Researcher: The target is the protein archease: MPYRLLDHTADLAIEVEAEDLEGLFVEAARAMFNEIVGDLGSVRPAEERKFELREDTLEDLLVSWLSELLFLFDVEKMLFSEFEVEIEDGTLRGRARGEKYDRERHELRTGIKSVTYHMLEIRRSEDRYKVTVVFDI
The starting design is an 83-residue minibinder: MDEIVKRILDMILSEEFNIKDEEKFKELIDIVDELEDEELREFFKRRIEIYHGSPENSPKGIAVLVRYLYLAYEYWKERKAAQ

Computed backbone of the complex, before any changes:
Amino acid sequence: MPYRLLDHTADLAIEVEAEDLEGLFVEAARAMFNEIVGDLGSVRPAEERKFELREDTLEDLLVSWLSELLFLFDVEKMLFSEFEVEIEDGTLRGRARGEKYDRERHELRTGIKSVTYHMLEIRRSEDRYKVTVVFDI
Amino acid sequence: MDEIVKRILDMILSEEFNIKDEEKFKELIDIVDELEDEELREFFKRRIEIYHGSPENSPKGIAVLVRYLYLAYEYWKERKAAQ
Repeated sequence: MPYRLLDHTADLAIEVEAEDLEGLFVEAARAMFNEIVGDLGSVRPAEERKFELREDTLEDLLVSWLSELLFLFDVEKMLFSEFEVEIEDGTLRGRARGEKYDRERHELRTGIKSVTYHMLEIRRSEDRYKVTVVFDI
Repeated sequence: MDEIVKRILDMILSEEFNIKDEEKFKELIDIVDELEDEELREFFKRRIEIYHGSPENSPKGIAVLVRYLYLAYEYWKERKAAQ
């Protein structure tokens, strides 16, 4: 007889896939910002930020990549809509282009608090990479 | 201010630290309150409070918190130096 309703999770899960790792990291970043702003087309790719990140695993590298982008939104109010990623020997070199949040042009959708490691595993099947990323909101 | 930030990060990274422990959380917030720069102090508090209230409690999740705090400190340093 005993049961209990679990409180709803305060998280957002996205699943992305791509034909290579660089594409997977790009698609993950695009998905994250599409949830943040709702209409990624409203974000002009006017300003560029560059990244160089190094981690021991691809999962750690993905978390670092997404966390750096989220950090810039948090402190610089940057919304990003275009991404380029190169990965070699555990090092990611990235570029992201966007603009500062403008209350008159951008409508924020989801408040993402952090990128989590929950269920995080980059999987390869045949010619495709897949990953599910869970965000705390 | 560099010494205070180091104390904060060292405390979070210590083996005995558990962000869900109310006493440790309060000790950490007390150290954060020693930061003189209001913007950095409020940033640190907000991030730590998010993780205190989050179901995420893994060592890797705590590493994300540490990275976030370190990036905030570096951002603040660059801004202060560029004044």
Where do they meet?

Modeller: Mainly the binder's third and fourth helices cover a target helix carrying Asp60, Glu68, Phe71, Asp74 and Val75, and the stretch from target Lys113 to Tyr117. The site mixes acidic and hydrophobic side chains. Every structure and every gain, loss or neutral effect here is a computational estimate, not a measurement.

Researcher: What happens with Ser54Asp and Tyr75Trp in the binder?

Modeller: The predicted effect is negative. Loop residue Ser54 originally hydrogen-bonds to target Asp136, and Tyr75, in helix 4, rests on target Val75 and Glu76. The mutant has no reliable pose, so repulsion between aspartates or crowding by tryptophan are only guesses. The starting design stays.

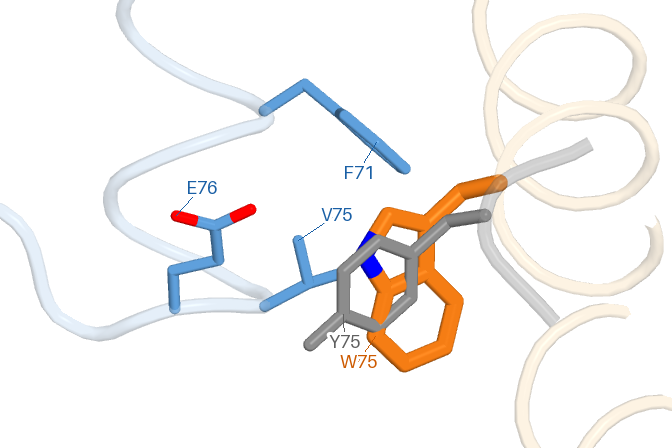
Tyr75Trp near target Phe71, Val75 and Glu76, with the old side chain gray, the new one orange and target residues blue. Only one of the repeated predictions is pictured each time, with dashes for its possible hydrogen bonds; some don't hold up in repeat predictions, and the text doesn't count them.

Researcher: And Gly61Tyr, in helix 4?

Modeller: It is predicted to be advantageous, making this the best design so far. Glycine only grazes target Tyr117, whereas tyrosine hydrogen-bonds to target Ser114 and lies against Thr116, probably filling empty space. Binder Glu56 also engages target Tyr117, although binder Arg46 and Ser54 lose their polar links.

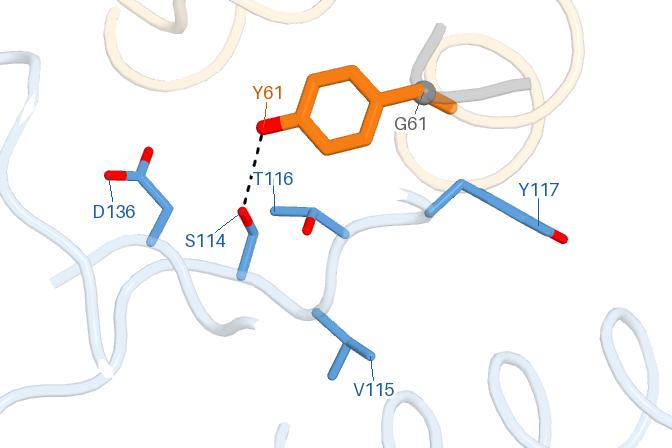
Gly61Tyr beside target Ser114, Thr116 and Tyr117.

Researcher: Building on that, what about Arg67Asn with Tyr68Ile?

Modeller: The pair is predicted to be severely damaging and is dropped. In helix 4, Arg67 forms a salt bridge with target Glu68, while Tyr68 contacts target Phe71 and hydrogen-bonds to its backbone and to Asp74. The mutant cannot be placed confidently, but the replacements lack that charge and that hydroxyl.

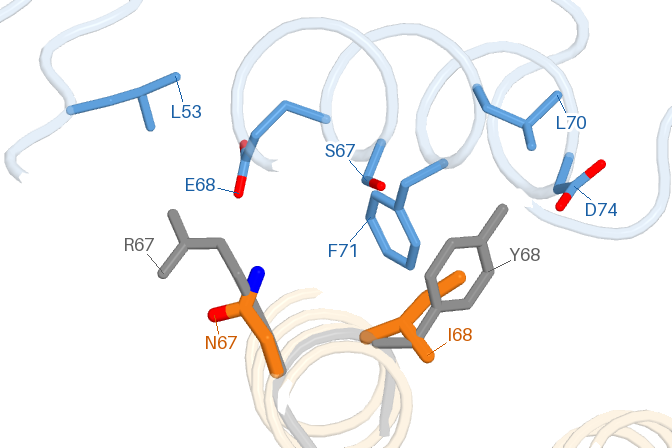
Arg67Asn and Tyr68Ile laid onto the earlier design's pose, near target Glu68, Phe71 and Asp74.

Researcher: How do Ile50Val, Glu56Asp and Tyr68Met fare together?

Modeller: Their predicted effect is positive, and all three carry forward. Val50, in helix 3, still meets target Lys113. The shorter Asp56 keeps the loop's hydrogen bond to the backbone of target Tyr117 and shifts its packing to Thr116. Met68 trades the tyrosine's contacts for target Ser67, and binder Leu71 gains contact with target Glu68. The fit may be closer, but no single substitution can be credited.

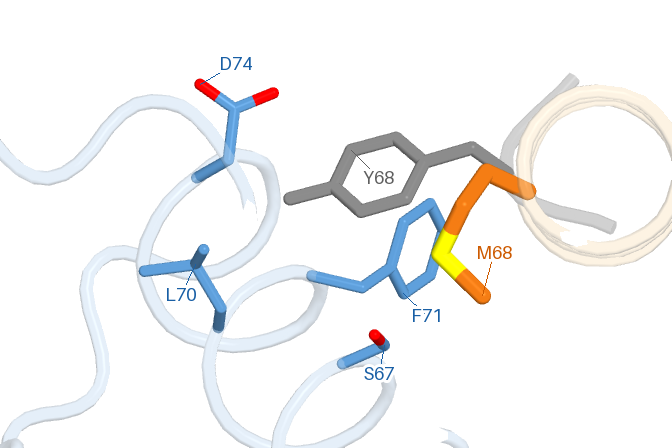
Tyr68Met among target Ser67, Leu70, Phe71 and Asp74.

Researcher: What of Arg46Glu, Tyr51Phe and Arg67Leu?

Modeller: The predicted effect is strongly negative, so none is kept. In helix 3, Arg46 has regained its salt bridge to target Asp74, which glutamate cannot make, while Phe51 contacts target Ser114 as tyrosine does. Leu67 gives up the bridge to target Glu68 and merely brushes Ser64 and Ser67. Removing positive charge opposite an acidic surface is a plausible cause.

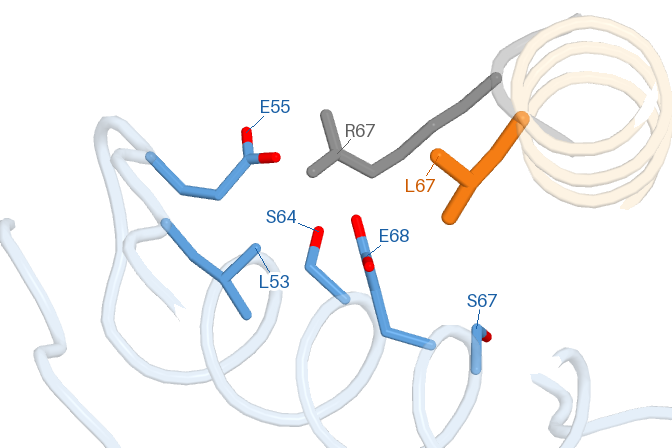
Arg67Leu facing target Ser64, Ser67 and Glu68.

Researcher: Suppose we take Arg47Leu, Tyr61Phe and Met68Arg.

Modeller: That is predicted to be damaging, and the best design so far stands. Arg47, in helix 3, lies against target Phe71 and pairs with Asp74; leucine makes no lasting contact. Phe61 keeps its packing without the hydrogen bond. Arg68 leaves target Ser67 for Asp74 and the Lys113 backbone, which apparently does not compensate.

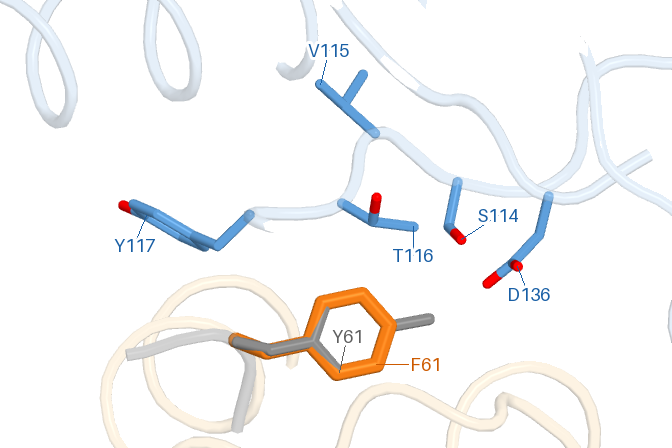
Tyr61Phe beside target Ser114, Thr116 and Tyr117.

Researcher: And Arg67Val alone?

Modeller: A large negative effect is predicted, and Arg67 stays. Valine is short and uncharged, unable to replace the salt bridge with target Glu68, and no dependable pose emerges. This isolates position 67, suggesting that losing its arginine also hurts the asparagine and leucine mutants.

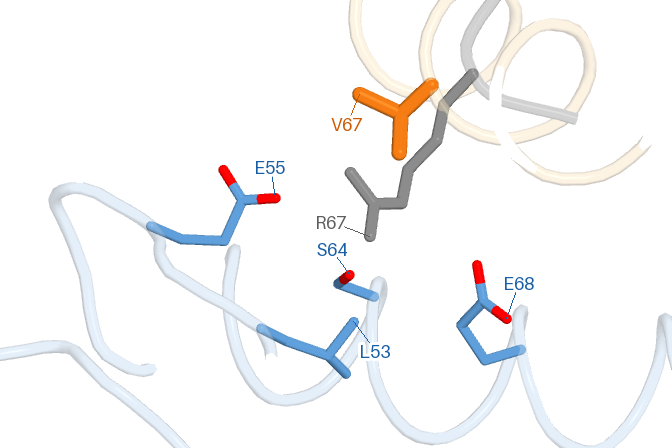
Arg67Val near target Glu55, Ser64 and Glu68.

Researcher: What if Asp56Glu and Met68Tyr restore those two original residues?

Modeller: The reversal is predicted to be highly damaging and is discarded. Glu56 keeps the backbone bond to target Tyr117 but leaves Thr116. Tyr68 contacts target Ser67 and Phe71, bonding to the Ser67 backbone, while binder Leu71 loses target Glu68. These shifts hardly explain so large a drop, but Asp56, Met68 or both seem to matter alongside Val50.

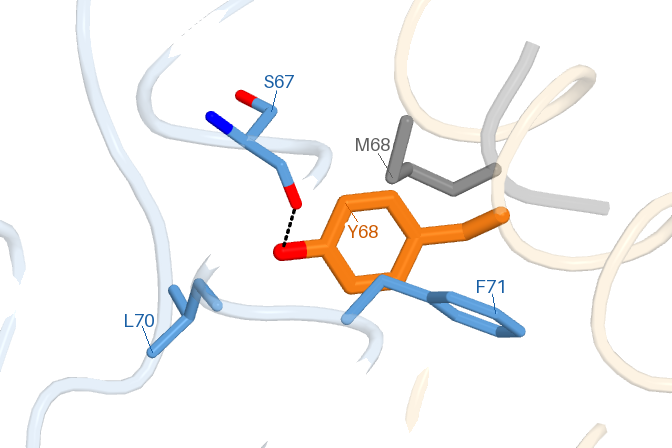
Met68Tyr against target Ser67, Leu70 and Phe71.

Researcher: How about Arg46Tyr with Trp76Tyr?

Modeller: Here the predicted effect is positive, giving a new best design so far. Tyr46 forfeits the salt bridge to target Asp74 and only skims Lys113. In helix 4, Tyr76 settles on target Val75, where tryptophan has no steady contact. Binder Phe43 also gains target Phe71, and binder Arg47 bonds to the target's Lys113 backbone. These gains may outweigh the lost bridge.

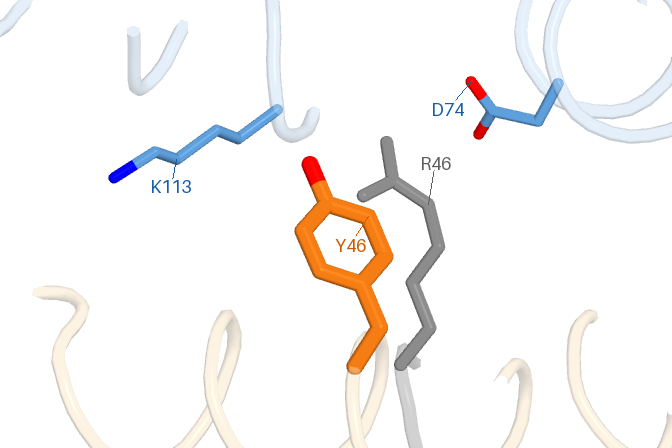
Arg46Tyr near target Asp74 and Lys113.

Researcher: From there, Leu71Arg and Tyr76Thr?

Modeller: They are predicted to be damaging, so neither is adopted. Arg71, in helix 4, retains leucine's contact with target Phe71 and adds a salt bridge to Glu68, but the small Thr76 loses target Val75. An extra charge pair does not guarantee a gain.

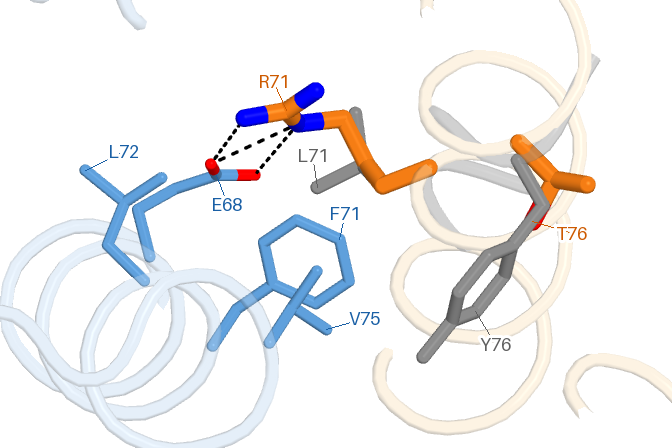
Leu71Arg and Tyr76Thr near target Glu68, Phe71 and Val75.

Researcher: What does Arg79Lys do?

Modeller: It is predicted to be tolerated, with essentially no change, and Arg79 stays. Neither residue, near the end of helix 4, holds a contact with the target, and the charge is conserved.

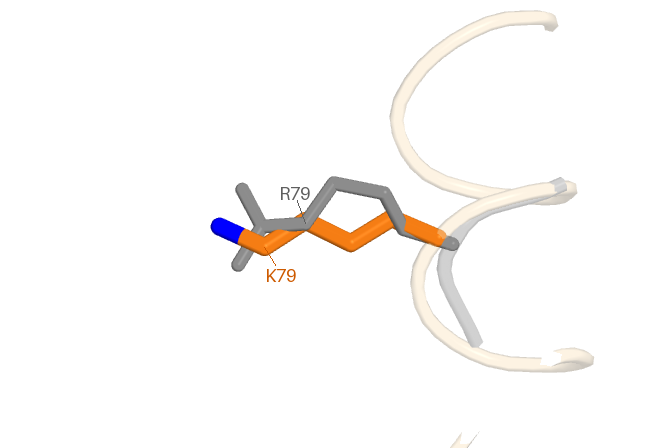
Arg79Lys, with no target residue close enough to draw.

Researcher: And Leu71Val with Tyr75Phe?

Modeller: The predicted effect is sharply negative, and both are set aside. Val71 still touches target Phe71, and Phe75 keeps target Val75 and Glu76 while adding Phe71. The contacts do not explain the loss. Valine's weaker helix preference or the missing tyrosine hydroxyl might contribute.

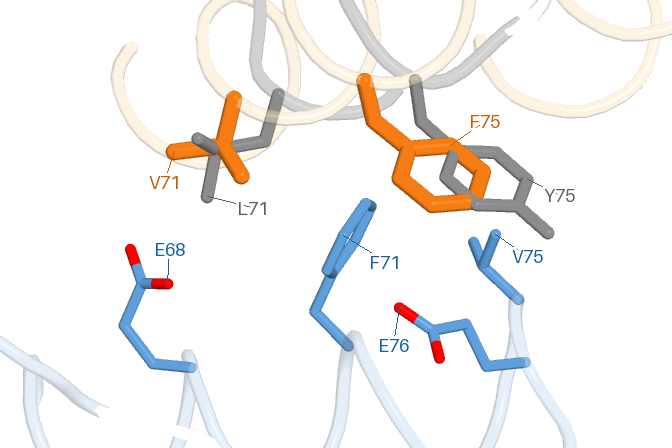
Leu71Val and Tyr75Phe facing target Glu68, Phe71, Val75 and Glu76.

Researcher: What about Tyr61Phe by itself?

Modeller: The predicted effect is neutral, so Tyr61 remains. Phenylalanine loses the hydrogen bond to target Ser114 but still covers Ser114 and Thr116, and binder Ser54 regains target Asp136. The ring seems to matter more than its hydroxyl, which suggests that Arg47Leu or Met68Arg lies behind the earlier loss involving Phe61.

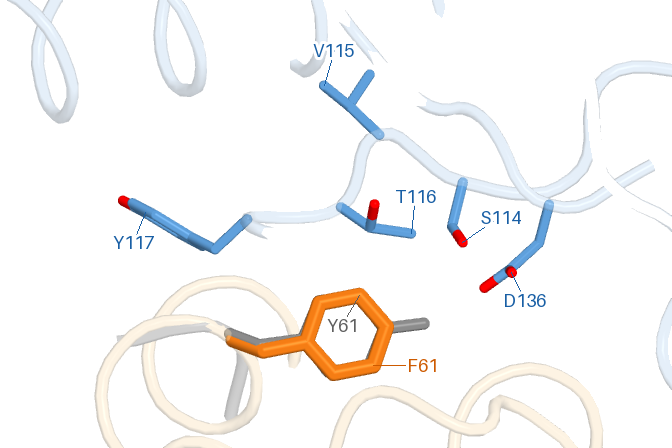
Tyr61Phe alongside target Ser114, Thr116 and Asp136.

Researcher: Then Tyr51Trp with Tyr61Lys?

Modeller: This mutant is predicted to be very damaging and goes no further. Trp51 loses tyrosine's contact with target Ser114. Lys61 forms a salt bridge with target Asp136 but abandons Ser114 and Thr116, and binder Asp56 loses its hold on target Thr116 and Tyr117. A charge pair seems a poor exchange for packing along this stretch.

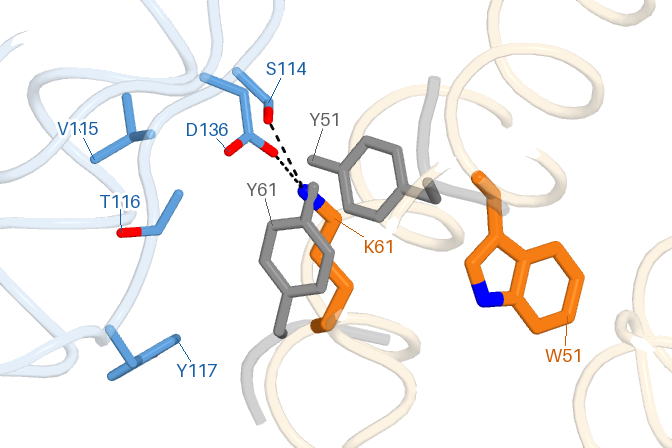
Tyr51Trp and Tyr61Lys near target Ser114, Thr116, Tyr117 and Asp136.

Researcher: And Tyr61Phe with Val64Lys?

Modeller: A negative effect is predicted, leaving the best design so far unchanged. Phe61 again keeps its packing. Val64, in helix 4, only brushes the target, whereas lysine pairs with target Glu55, bonds to Ser64 and presses on Val63 and Tyr117. Binder Tyr76, however, loses target Val75. Since Tyr61Phe alone is neutral, lysine is the likelier cause, perhaps by shifting the helix.

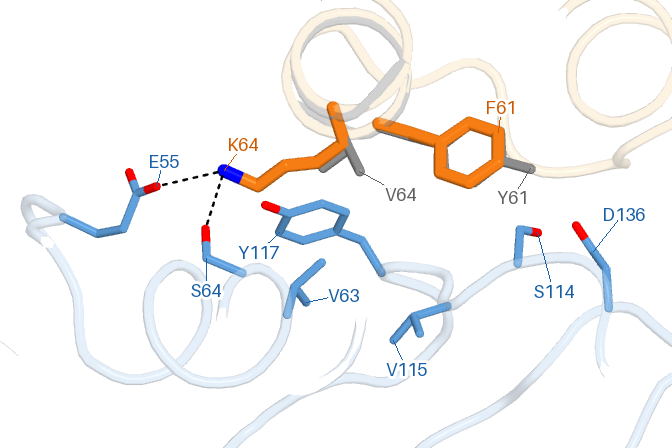
Tyr61Phe and Val64Lys among target Glu55, Val63, Ser64, Ser114 and Tyr117.

Researcher: What is the effect of Tyr76Lys?

Modeller: It is predicted to be damaging, and tyrosine is retained. Lysine fails to keep the contact with target Val75, as do threonine and tryptophan. Tyrosine's ring seems well sized for that hydrophobic side chain.

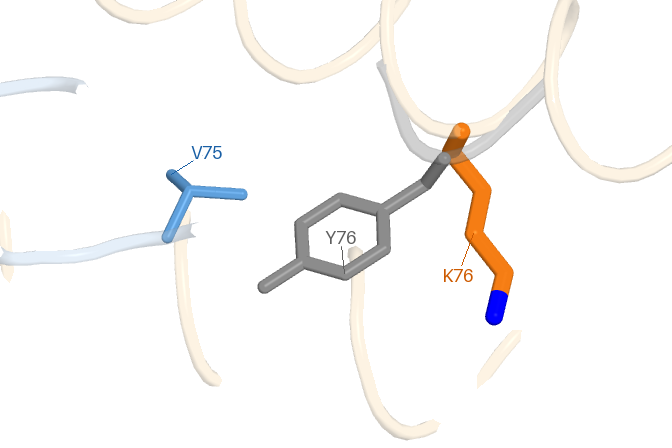
Tyr76Lys beside target Val75.

Researcher: How does Leu71Ala with Tyr75His compare?

Modeller: The predicted effect is negative, so the pair is not kept. Ala71 still meets target Phe71, and His75 still meets target Val75 and Glu76. With the partners unchanged, the cause is uncertain, though smaller side chains probably bury less hydrophobic surface.

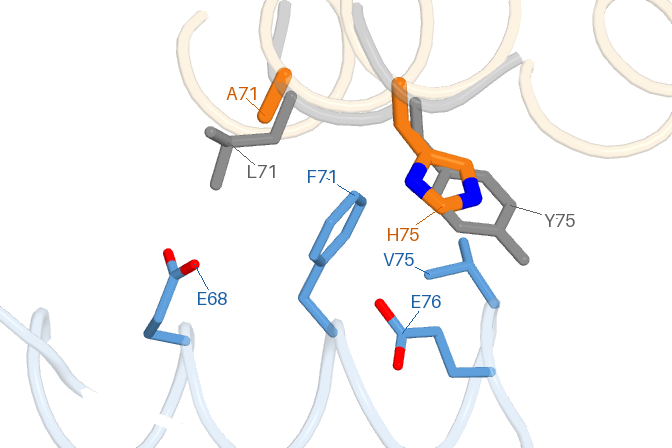
Leu71Ala and Tyr75His facing target Phe71, Val75 and Glu76.

Researcher: What about Leu13Arg and Val32Ala, in helices 1 and 2?

Modeller: They are predicted to be advantageous and join the best design so far. Neither position has a stable target contact before or after, so the interface offers no explanation. An effect on the binder's own fold or charge is possible.

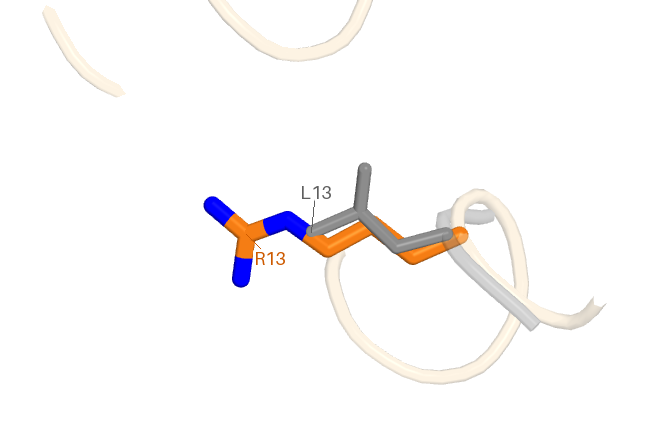
Leu13Arg, with no target residue near enough to show.

Researcher: And Ala72Gly with Arg79Lys?

Modeller: The predicted effect is positive, and both are kept. In helix 4, Ala72 rests on target Phe71, which glycine scarcely reaches, while binder Leu71 regains target Glu68. Lys79 stays clear of the target. Since Arg79Lys alone is neutral in an earlier background, glycine is the likelier contributor, perhaps letting the helix settle closer.

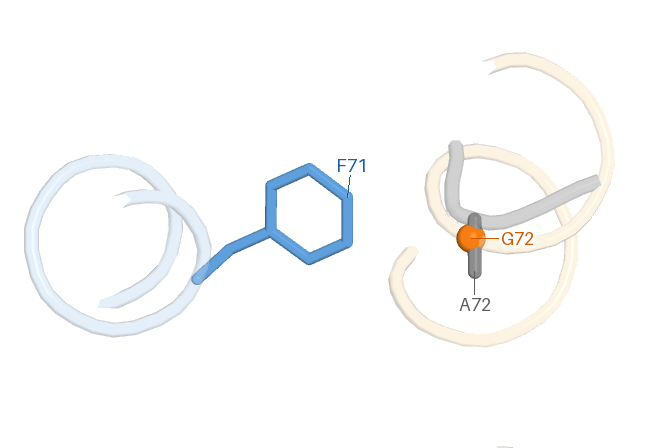
Ala72Gly next to target Phe71.

Researcher: Which design is best overall?

Modeller: That last mutant, which is predicted to be far better than the start and has a confidently modelled interface. Its sequence is: MDEIVKRILDMIRSEEFNIKDEEKFKELIDIADELEDEELREFFKYRIEVYHGSPDNSPKYIAVLVRMLYLGYEYYKEKKAAQ

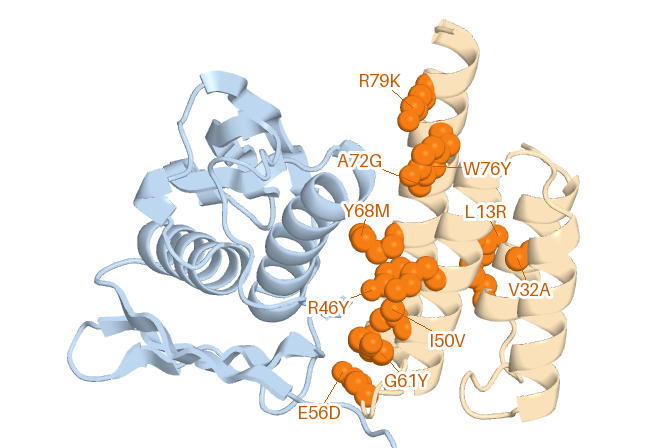
The final complex, with the target pale blue, the binder pale orange and side chains that differ from the start as orange spheres.

Researcher: So what does this target want from a binder?

Modeller: The predictions favor positive charge at particular places along its acidic helix. Binder Arg67, opposite target Glu68, has the clearest support. Arg47 pairs with target Asp74 and Lys60 with target Asp60, though neither is tested alone.

Around target Phe71 and Val75, they favor hydrophobic packing from binder Phe43, Met68, Leu71, Tyr75 and Tyr76, with little bulk at position 72. Along target Lys113 to Tyr117, they favor an aromatic ring at binder position 61, either tyrosine or phenylalanine, accompanied by Val50, Tyr51 and the backbone hydrogen bond from Asp56.

They disfavor replacing Arg67 with an uncharged residue, losing the contact from Tyr76, or shrinking positions 71 and 75 together. They also argue against adding salt bridges at the expense of packing: the mutants with new positive charges at binder positions 61, 64, 68 or 71 each gain one, lose packing somewhere, and are predicted to fare worse.